User: The target is a DUF4364 family protein from an unclassified Sarcina.

Target sequence: MNKNEMDEVFTVYKLIILYMLDRAEGDVTQAMLSTFLLESGYANFVSLAESYAQLEKRDLVRIRMEGDKKFLQLTDAGKEALGFFCAQLNPLIRKQVDEWLVEHGRQIREDREVTAVYERMVSGVYEVRMSVKERGVTQLEVKLSVPDAASAEAIAGKWKEKNTGIYQYLIENLF

Starting binder: SPSPRARRRVRRVLRRLAGNEGSGPVASPETVQVLARLLDDDASDDDLDFDAMAEVLKPYSPDVIERMFEAFYALVN

Co-folded model of the target and the binder:
Amino acid sequence: MNKNEMDEVFTVYKLIILYMLDRAEGDVTQAMLSTFLLESGYANFVSLAESYAQLEKRDLVRIRMEGDKKFLQLTDAGKEALGFFCAQLNPLIRKQVDEWLVEHGRQIREDREVTAVYERMVSGVYEVRMSVKERGVTQLEVKLSVPDAASAEAIAGKWKEKNTGIYQYLIENLF
Amino acid sequence: SPSPRARRRVRRVLRRLAGNEGSGPVASPETVQVLARLLDDDASDDDLDFDAMAEVLKPYSPDVIERMFEAFYALVN
């Protein structure tokens, strides 16, 4: 089966959204995803709105509000689906996405970026991925496995407050 | 959720693969076509070649096939 046949089977926008969320190294807003997909000509406003709703309904992404911005996060199920089917995504589209993320990565990686996300792994445990980046350089990245979503959410929720102290502890004890 | 008919089709394929030791988790283009056929509510069971479908899915373990099927359903619906 060729790439054009895959476009007929898949709503290409859904795979592109999952791919962008996986490749980005910071928080991705719905506005950023929409800007790329509308400017590329792959989607229109109605089809994008439907795609975001379907991805959330099927638990492939989560959408949260921070201030006036909607942020999308890839779930365990979304990452697994991407792993199964990413190779079917048109290589030219993947290249366009990779180049776009490089070009816009400075806006994502301004001064200090503190992120914490979690996902359910195939094993059933939750992996919490926490990071701090300054001017695009990762200072610290921590992955923790926990048994349930509530623990993962609690840990991720404390990262913005605790990351500086944790970084200092590591430096003081390992340097 | 996938229909009861689609789930029965998946189980029919899995029975042909009982004991099979799968390999990688990446879906081939042929695998995607099989998944699409299993979900096609307009297709008659008599028009489906379950032996041929099982042969395409042979590289994957039954657990991977079930998870691929669920993930594929979520992506196309």

All structures and outcomes here come from prediction, and none reflects a measured affinity.

What does V26I/R67K do to the binder?

Reply: Val26 grazes the target's Gly83, Phe84 and Ala87, while Arg67 lies against target Glu80 and Phe84 and forms a salt bridge with the glutamate. The mutant is computed to be neutral. Lys67 keeps both neighbors without the salt bridge, which suggests the bridge is dispensable. Only improvements are carried forward, so the start remains the best design so far.

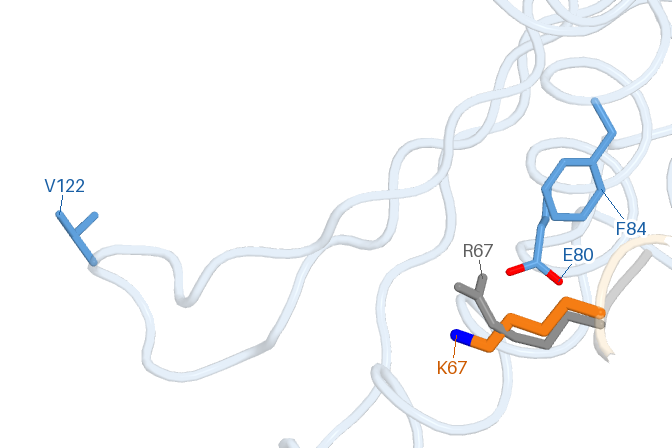
R67K near target Glu80, Phe84 and Val122, with the old side chain gray, the new one orange and target residues blue. Each close-up shows one of several predicted models, with close polar atoms joined by dashes; the text follows the consensus of the predictions, so the two can differ.

User: What about S1E/V26F/V32M/A74Y?

Reply: Ser1 and Val26 only brush the target. Val32 rests on target Phe85 and Gln88, and Ala74 on Arg58 and Leu60. This combination is computed to be unfavorable and is dropped. Tyr74 gains a backbone hydrogen bond to target Lys14 but leaves Leu60, while the binder's Leu75 loses its hold on both. The bulky ring may displace the helix end, though the other mutations could contribute.

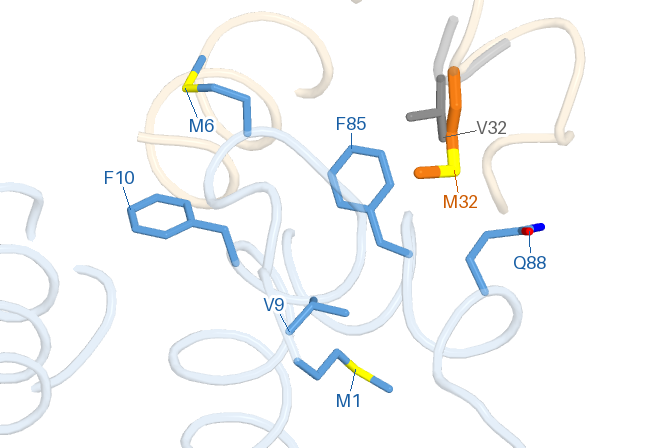
V32M among target Met1, Met6, Val9, Phe10, Phe85 and Gln88.

User: And E30Y/R67K/A74M/N77H?

Reply: Glu30 makes no lasting contact, and Asn77 skims target Lys14, Gln54 and Arg58. Arg67 pairs with target Glu80, and Ala74 meets Arg58 and Leu60. The result is computed to be unfavorable. Lys67 now leaves Glu80 altogether, while Met74 keeps alanine's partners. Since R67K was tolerated earlier, crowding at 74 is plausible, but the contacts do not show it.

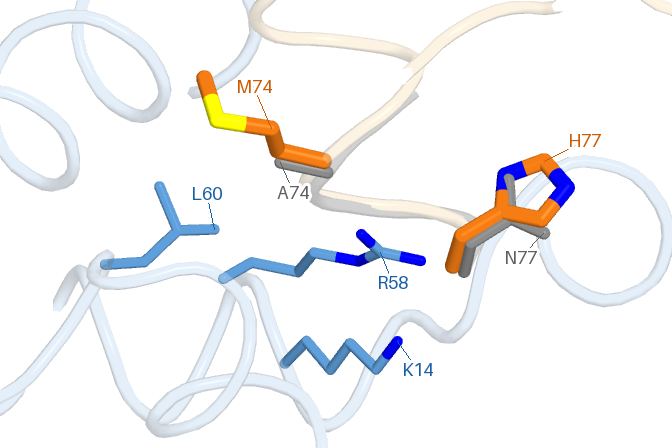
A74M and N77H beside target Lys14, Arg58 and Leu60.

User: How does L35A/A71V/F72W/Y73K fare?

Reply: Leu35 touches target Phe85, Ala71 sits on Ala81 and Phe84, Phe72 meets Phe10 and Phe85, and Tyr73 leans on Arg58. Replacing them together is computed to be strongly unfavorable. Ala35 and Lys73 disengage, Val71 adds target Phe85, and Trp72 trades Phe10 for Thr11. Lost hydrophobic packing and a positive charge near target Arg58 may both hurt.

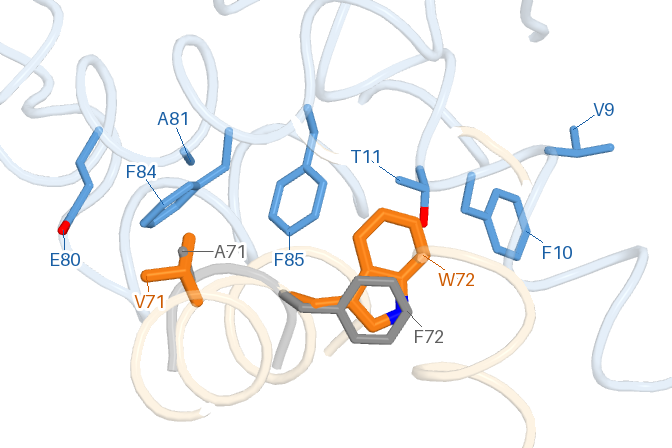
A71V and F72W with target Val9, Phe10, Thr11, Glu80, Ala81, Phe84 and Phe85.

User: What happens with P25K/P29V/A36T/R67F?

Reply: Pro25 and Arg67 both lie on target Phe84, the arginine also bridging to Glu80. Pro29 grazes target Gln88, and Ala36 has no stable partner. The net effect is computed to be neutral. Phe67 spreads over target Ala77, Glu80, Ala81 and Phe84, Val29 reaches Met6, and Thr36 reaches Met1. However, the binder's Ala71 and Tyr73 lose their packing, so gains and losses may cancel.

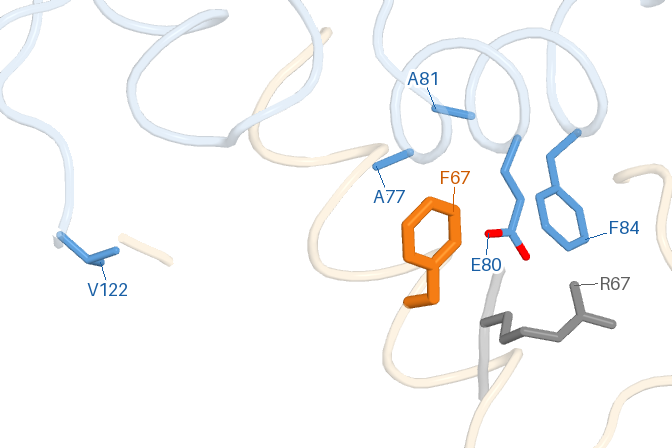
R67F beside target Ala77, Glu80, Ala81, Phe84 and Val122.

User: And R67Y/M68L?

Reply: Arg67 and Met68 both cover target Phe84, with Arg67 also bound to Glu80. This pair is computed to be strongly unfavorable, and no reliable binding arrangement emerges. A ring at 67 was tolerated in the previous mutant, so the added hydroxyl or leucine's shape may be at fault, but they cannot be separated.

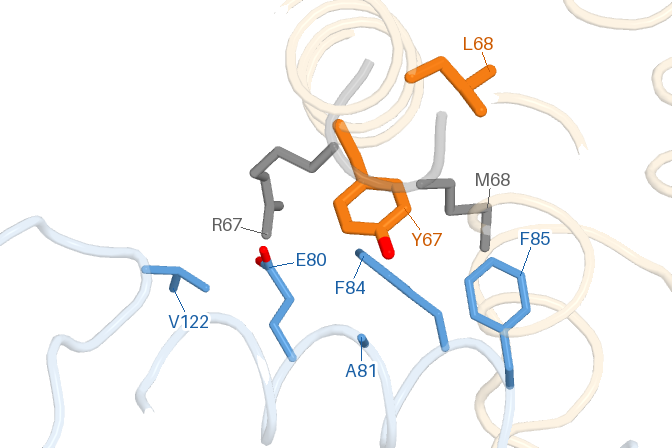
R67Y/M68L laid onto the earlier design's pose, with target Glu80, Ala81, Phe84, Phe85 and Val122.

User: What does V32A/L75I do?

Reply: Val32 contacts target Phe85 and Gln88. Leu75 nestles among target Phe10, Leu15, Leu60, Ala81 and Phe85, with a backbone hydrogen bond to Lys14. The mutant is computed to be unfavorable. Ala32 swaps its partners for Phe10, and Ile75 keeps the hydrogen bond but loses Phe10 and Leu60. A shorter side chain and one that branches earlier probably fill this hydrophobic surface less well.

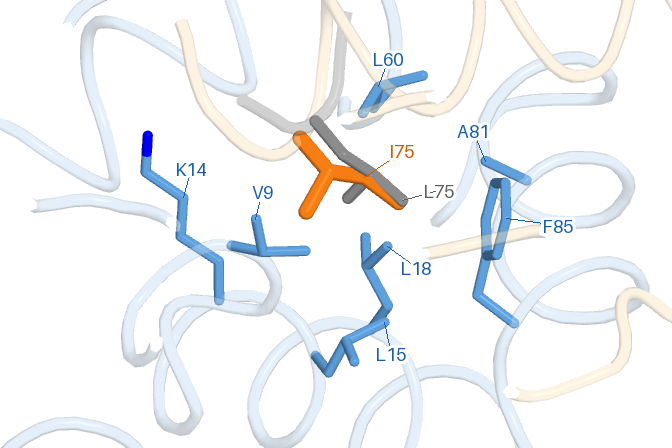
L75I among target Val9, Lys14, Leu15, Leu18, Leu60, Ala81 and Phe85.

User: How about E30F/M68V/A71I/F72A?

Reply: Glu30 is clear of the target, while Met68, Ala71 and Phe72 together cover its Phe10, Ala81, Phe84 and Phe85. The set is computed to be strongly unfavorable, and the binder cannot be placed with confidence. Removing the ring at 72 while enlarging 71 could spoil the helix's fit.

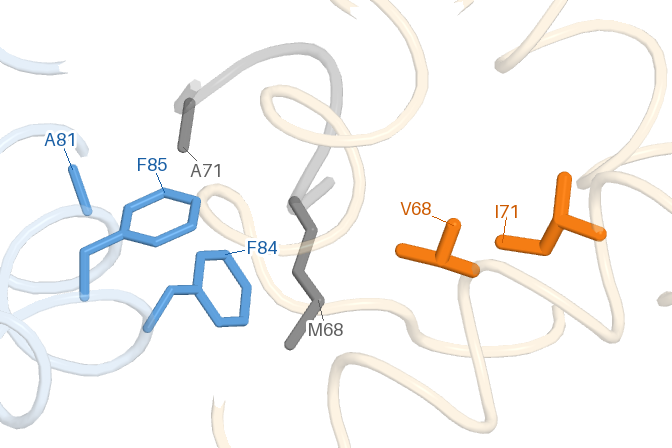
A71I and M68V laid onto the earlier design's pose, with target Ala81, Phe84 and Phe85.

User: And R5K/V64T/F72Y/V76T?

Reply: Arg5 has no lasting partner, Val64 brushes target Phe84, and Val76 skims Val9, Phe10 and Lys14. Phe72 lies against target Phe10 and Phe85. These mutations are computed to be neutral overall. Tyr72 retains only Phe85, while Thr76 settles on target Thr11. The similar side-chain shapes probably preserve the fit.

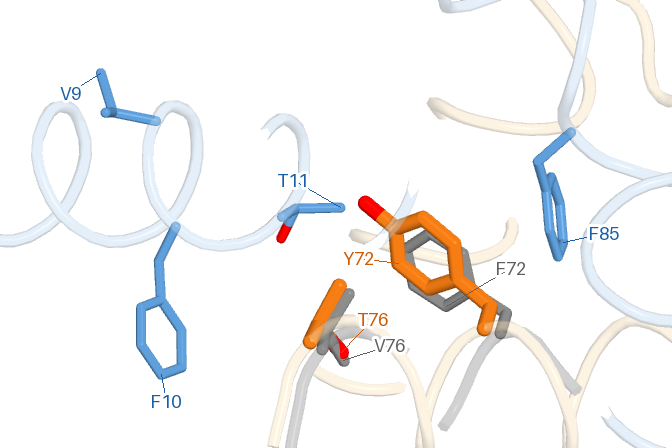
V76T and F72Y near target Val9, Phe10, Thr11 and Phe85.

User: What comes of M68I/N77E?

Reply: Met68 rests on target Phe84, and Asn77 lightly touches Lys14, Gln54 and Arg58. The exchange is computed to be neutral. Ile68 adds target Phe85, and Glu77 meets Gln54 and forms a salt bridge with Arg58. Meanwhile the binder's Pro25, Arg67 and Ala71 slip off target Phe84, which may offset those gains.

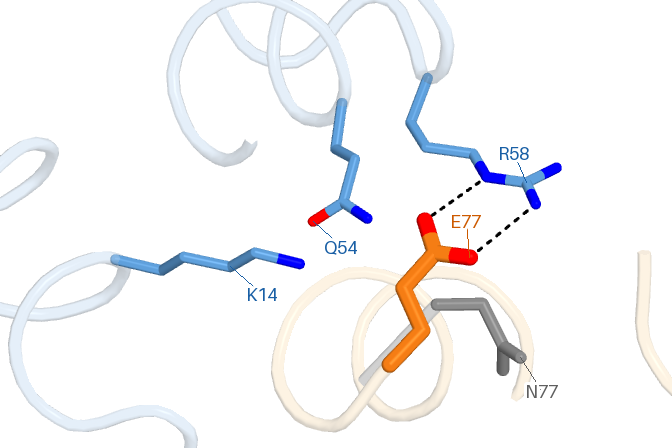
N77E beside target Lys14, Gln54 and Arg58.

User: And S28Q/A71V?

Reply: Ser28 grazes target Gln88, and Ala71 sits against Ala81 and Phe84. The outcome is computed to be unfavorable. Both new residues keep the same partners, so the contacts offer no clear explanation. Every mutant enlarging 71 has fared worse, hinting at a tight space, although it never changes alone.

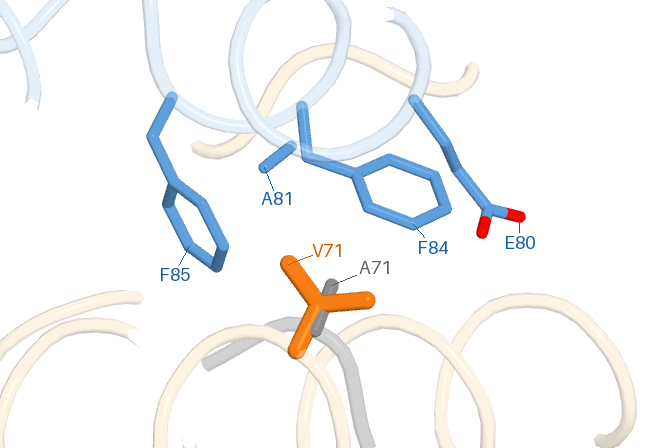
A71V against target Glu80, Ala81, Phe84 and Phe85.

User: What about P29S/F72Y?

Reply: Pro29 brushes target Gln88, and Phe72 touches Phe10 and Phe85. This mutant is computed to be neutral. Ser29 stays peripheral, and Tyr72 gives up Phe10 but holds Phe85, which may be enough.

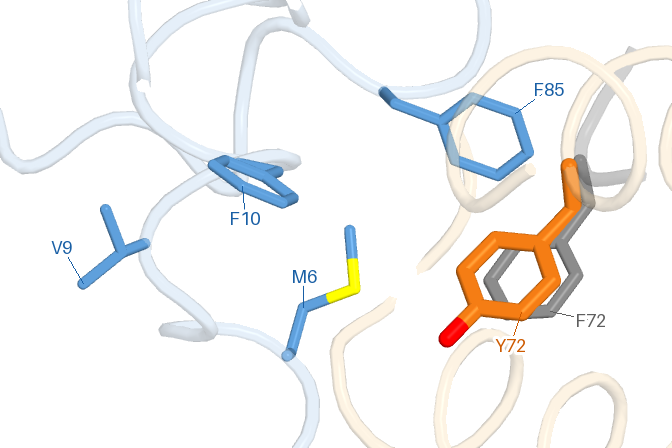
F72Y with target Met6, Val9, Phe10 and Phe85.

User: And R7Q/F72Y?

Reply: Arg7 lies outside the interface, while Phe72 spans target Phe10 and Phe85. The pairing is computed to make no real difference. Gln7 finds no partner and Tyr72 again keeps Phe85, suggesting that the hydroxyl is tolerated.

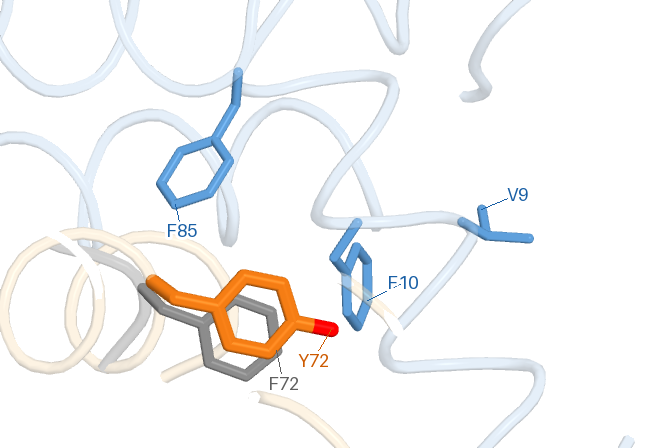
F72Y near target Val9, Phe10 and Phe85.

User: How does V26F/Y73H do?

Reply: Val26 skims target Gly83, Phe84 and Ala87, and Tyr73 lies along Arg58. The change is computed to be unfavorable. His73 replaces that packing with a hydrogen bond, Phe26 no longer reaches Ala87, and the binder's Pro25 leaves target Phe84. Either a smaller ring against the arginine or a disturbed loop could be responsible.

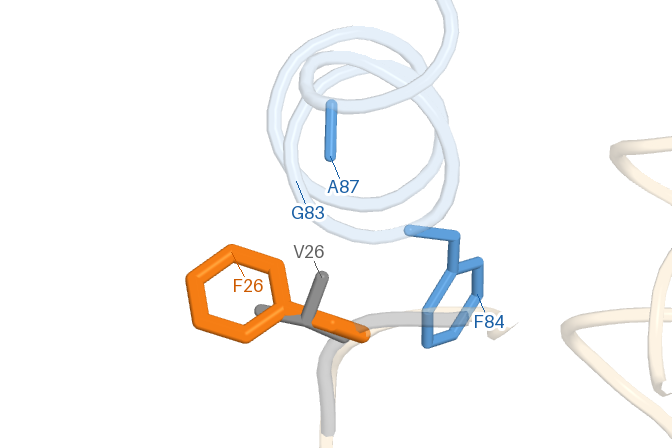
V26F beside target Gly83, Phe84 and Ala87.

User: And S44E/F72Y?

Reply: Ser44 makes no regular contact, and Phe72 meets target Phe10 and Phe85. The effect is computed to be neutral. Glu44 stays unengaged and Tyr72 keeps only Phe85, so either ring appears to serve. The start is still the best design so far.

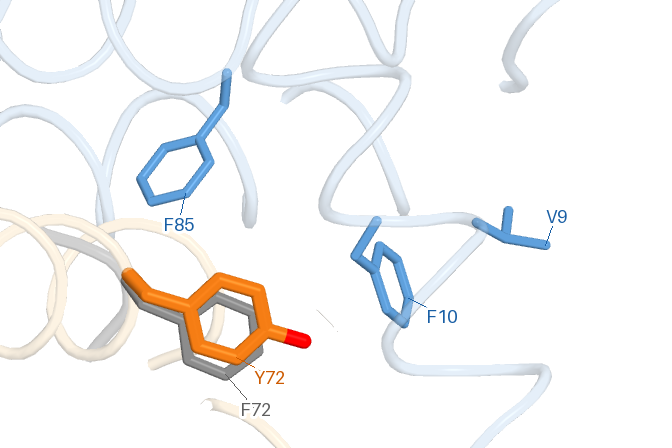
F72Y alongside target Val9, Phe10 and Phe85.

User: What does D40N/V64T/E66A/V76T do?

Reply: Asp40 and Glu66 have no stable target partners. Val64 brushes target Phe84, and Val76 grazes Val9, Phe10 and Lys14. This mutant is computed to be favorable and becomes the best design so far. Thr76 now rests on target Phe10, and the binder's Tyr73 gains a hydrogen bond to Arg58. Both threonines appeared in a neutral mutant, so removing the negative charges may matter, though Asn40 and Ala66 make no lasting contact.

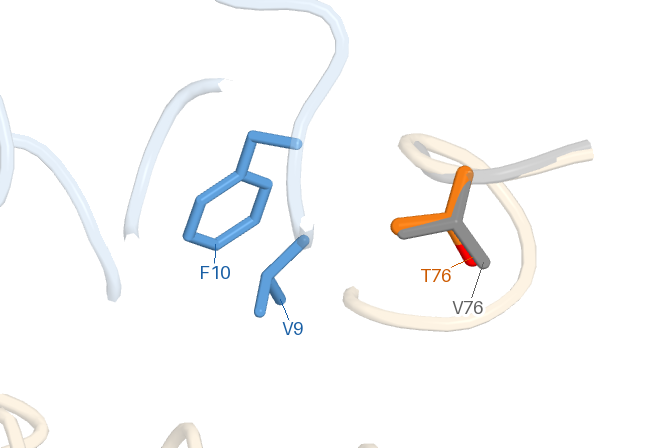
V76T next to target Val9 and Phe10.

User: And S23T/Y73W on that design?

Reply: Ser23 is off the interface, while Tyr73 leans on target Arg58 and hydrogen-bonds to it. The pair is computed to be favorable and is kept. Trp73 loses the hydrogen bond but stays against the arginine, and Thr23 remains unengaged. A broader ring probably suits arginine's flat, positively charged end, although Y73W is not tested alone.

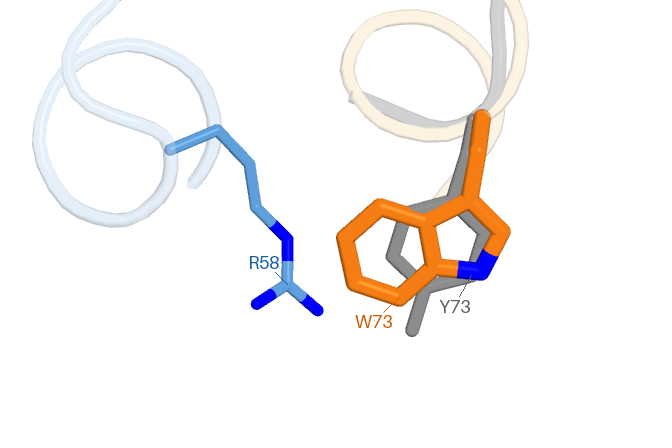
Y73W against target Arg58.

User: Which design is best overall, and what does this target want?

Reply: The best carries S23T/D40N/V64T/E66A/Y73W/V76T and has a confidently predicted interface.

Final binder: SPSPRARRRVRRVLRRLAGNEGTGPVASPETVQVLARLLNDDASDDDLDFDAMAEVLKPYSPDTIARMFEAFWALTN

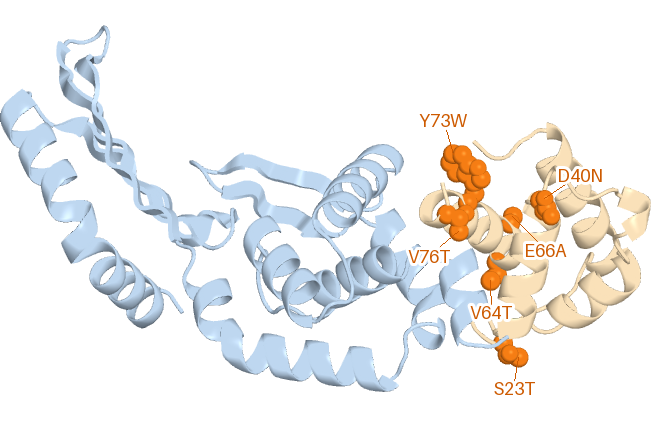
The final complex, with the target pale blue, the binder pale orange and side chains that differ from the start as orange spheres.

The predictions favor hydrophobic cover for the target's Phe10, Ala81, Phe84 and Phe85. The binder's last helix supplies much of it through methionine or isoleucine at 68, a small alanine at 71, phenylalanine or tyrosine at 72, and leucine at 75. Val32 and Leu35 add to it, and the backbone of Ala27 hydrogen-bonds to target Phe84 and Gln88.

Beside target Arg58, the predictions favor a large aromatic at binder position 73 and alanine at 74. Salt bridges seem less important, since losing the one to target Glu80 or adding one to Arg58 can leave the outcome unchanged.

They argue against enlarging binder positions 71 or 74, shrinking 32, 35 or 72, and placing phenylalanine at 26, tryptophan at 72, lysine or histidine at 73, or isoleucine at 75. R67Y/M68L is also best avoided. Every mutant combines mutations, so these preferences remain inferences.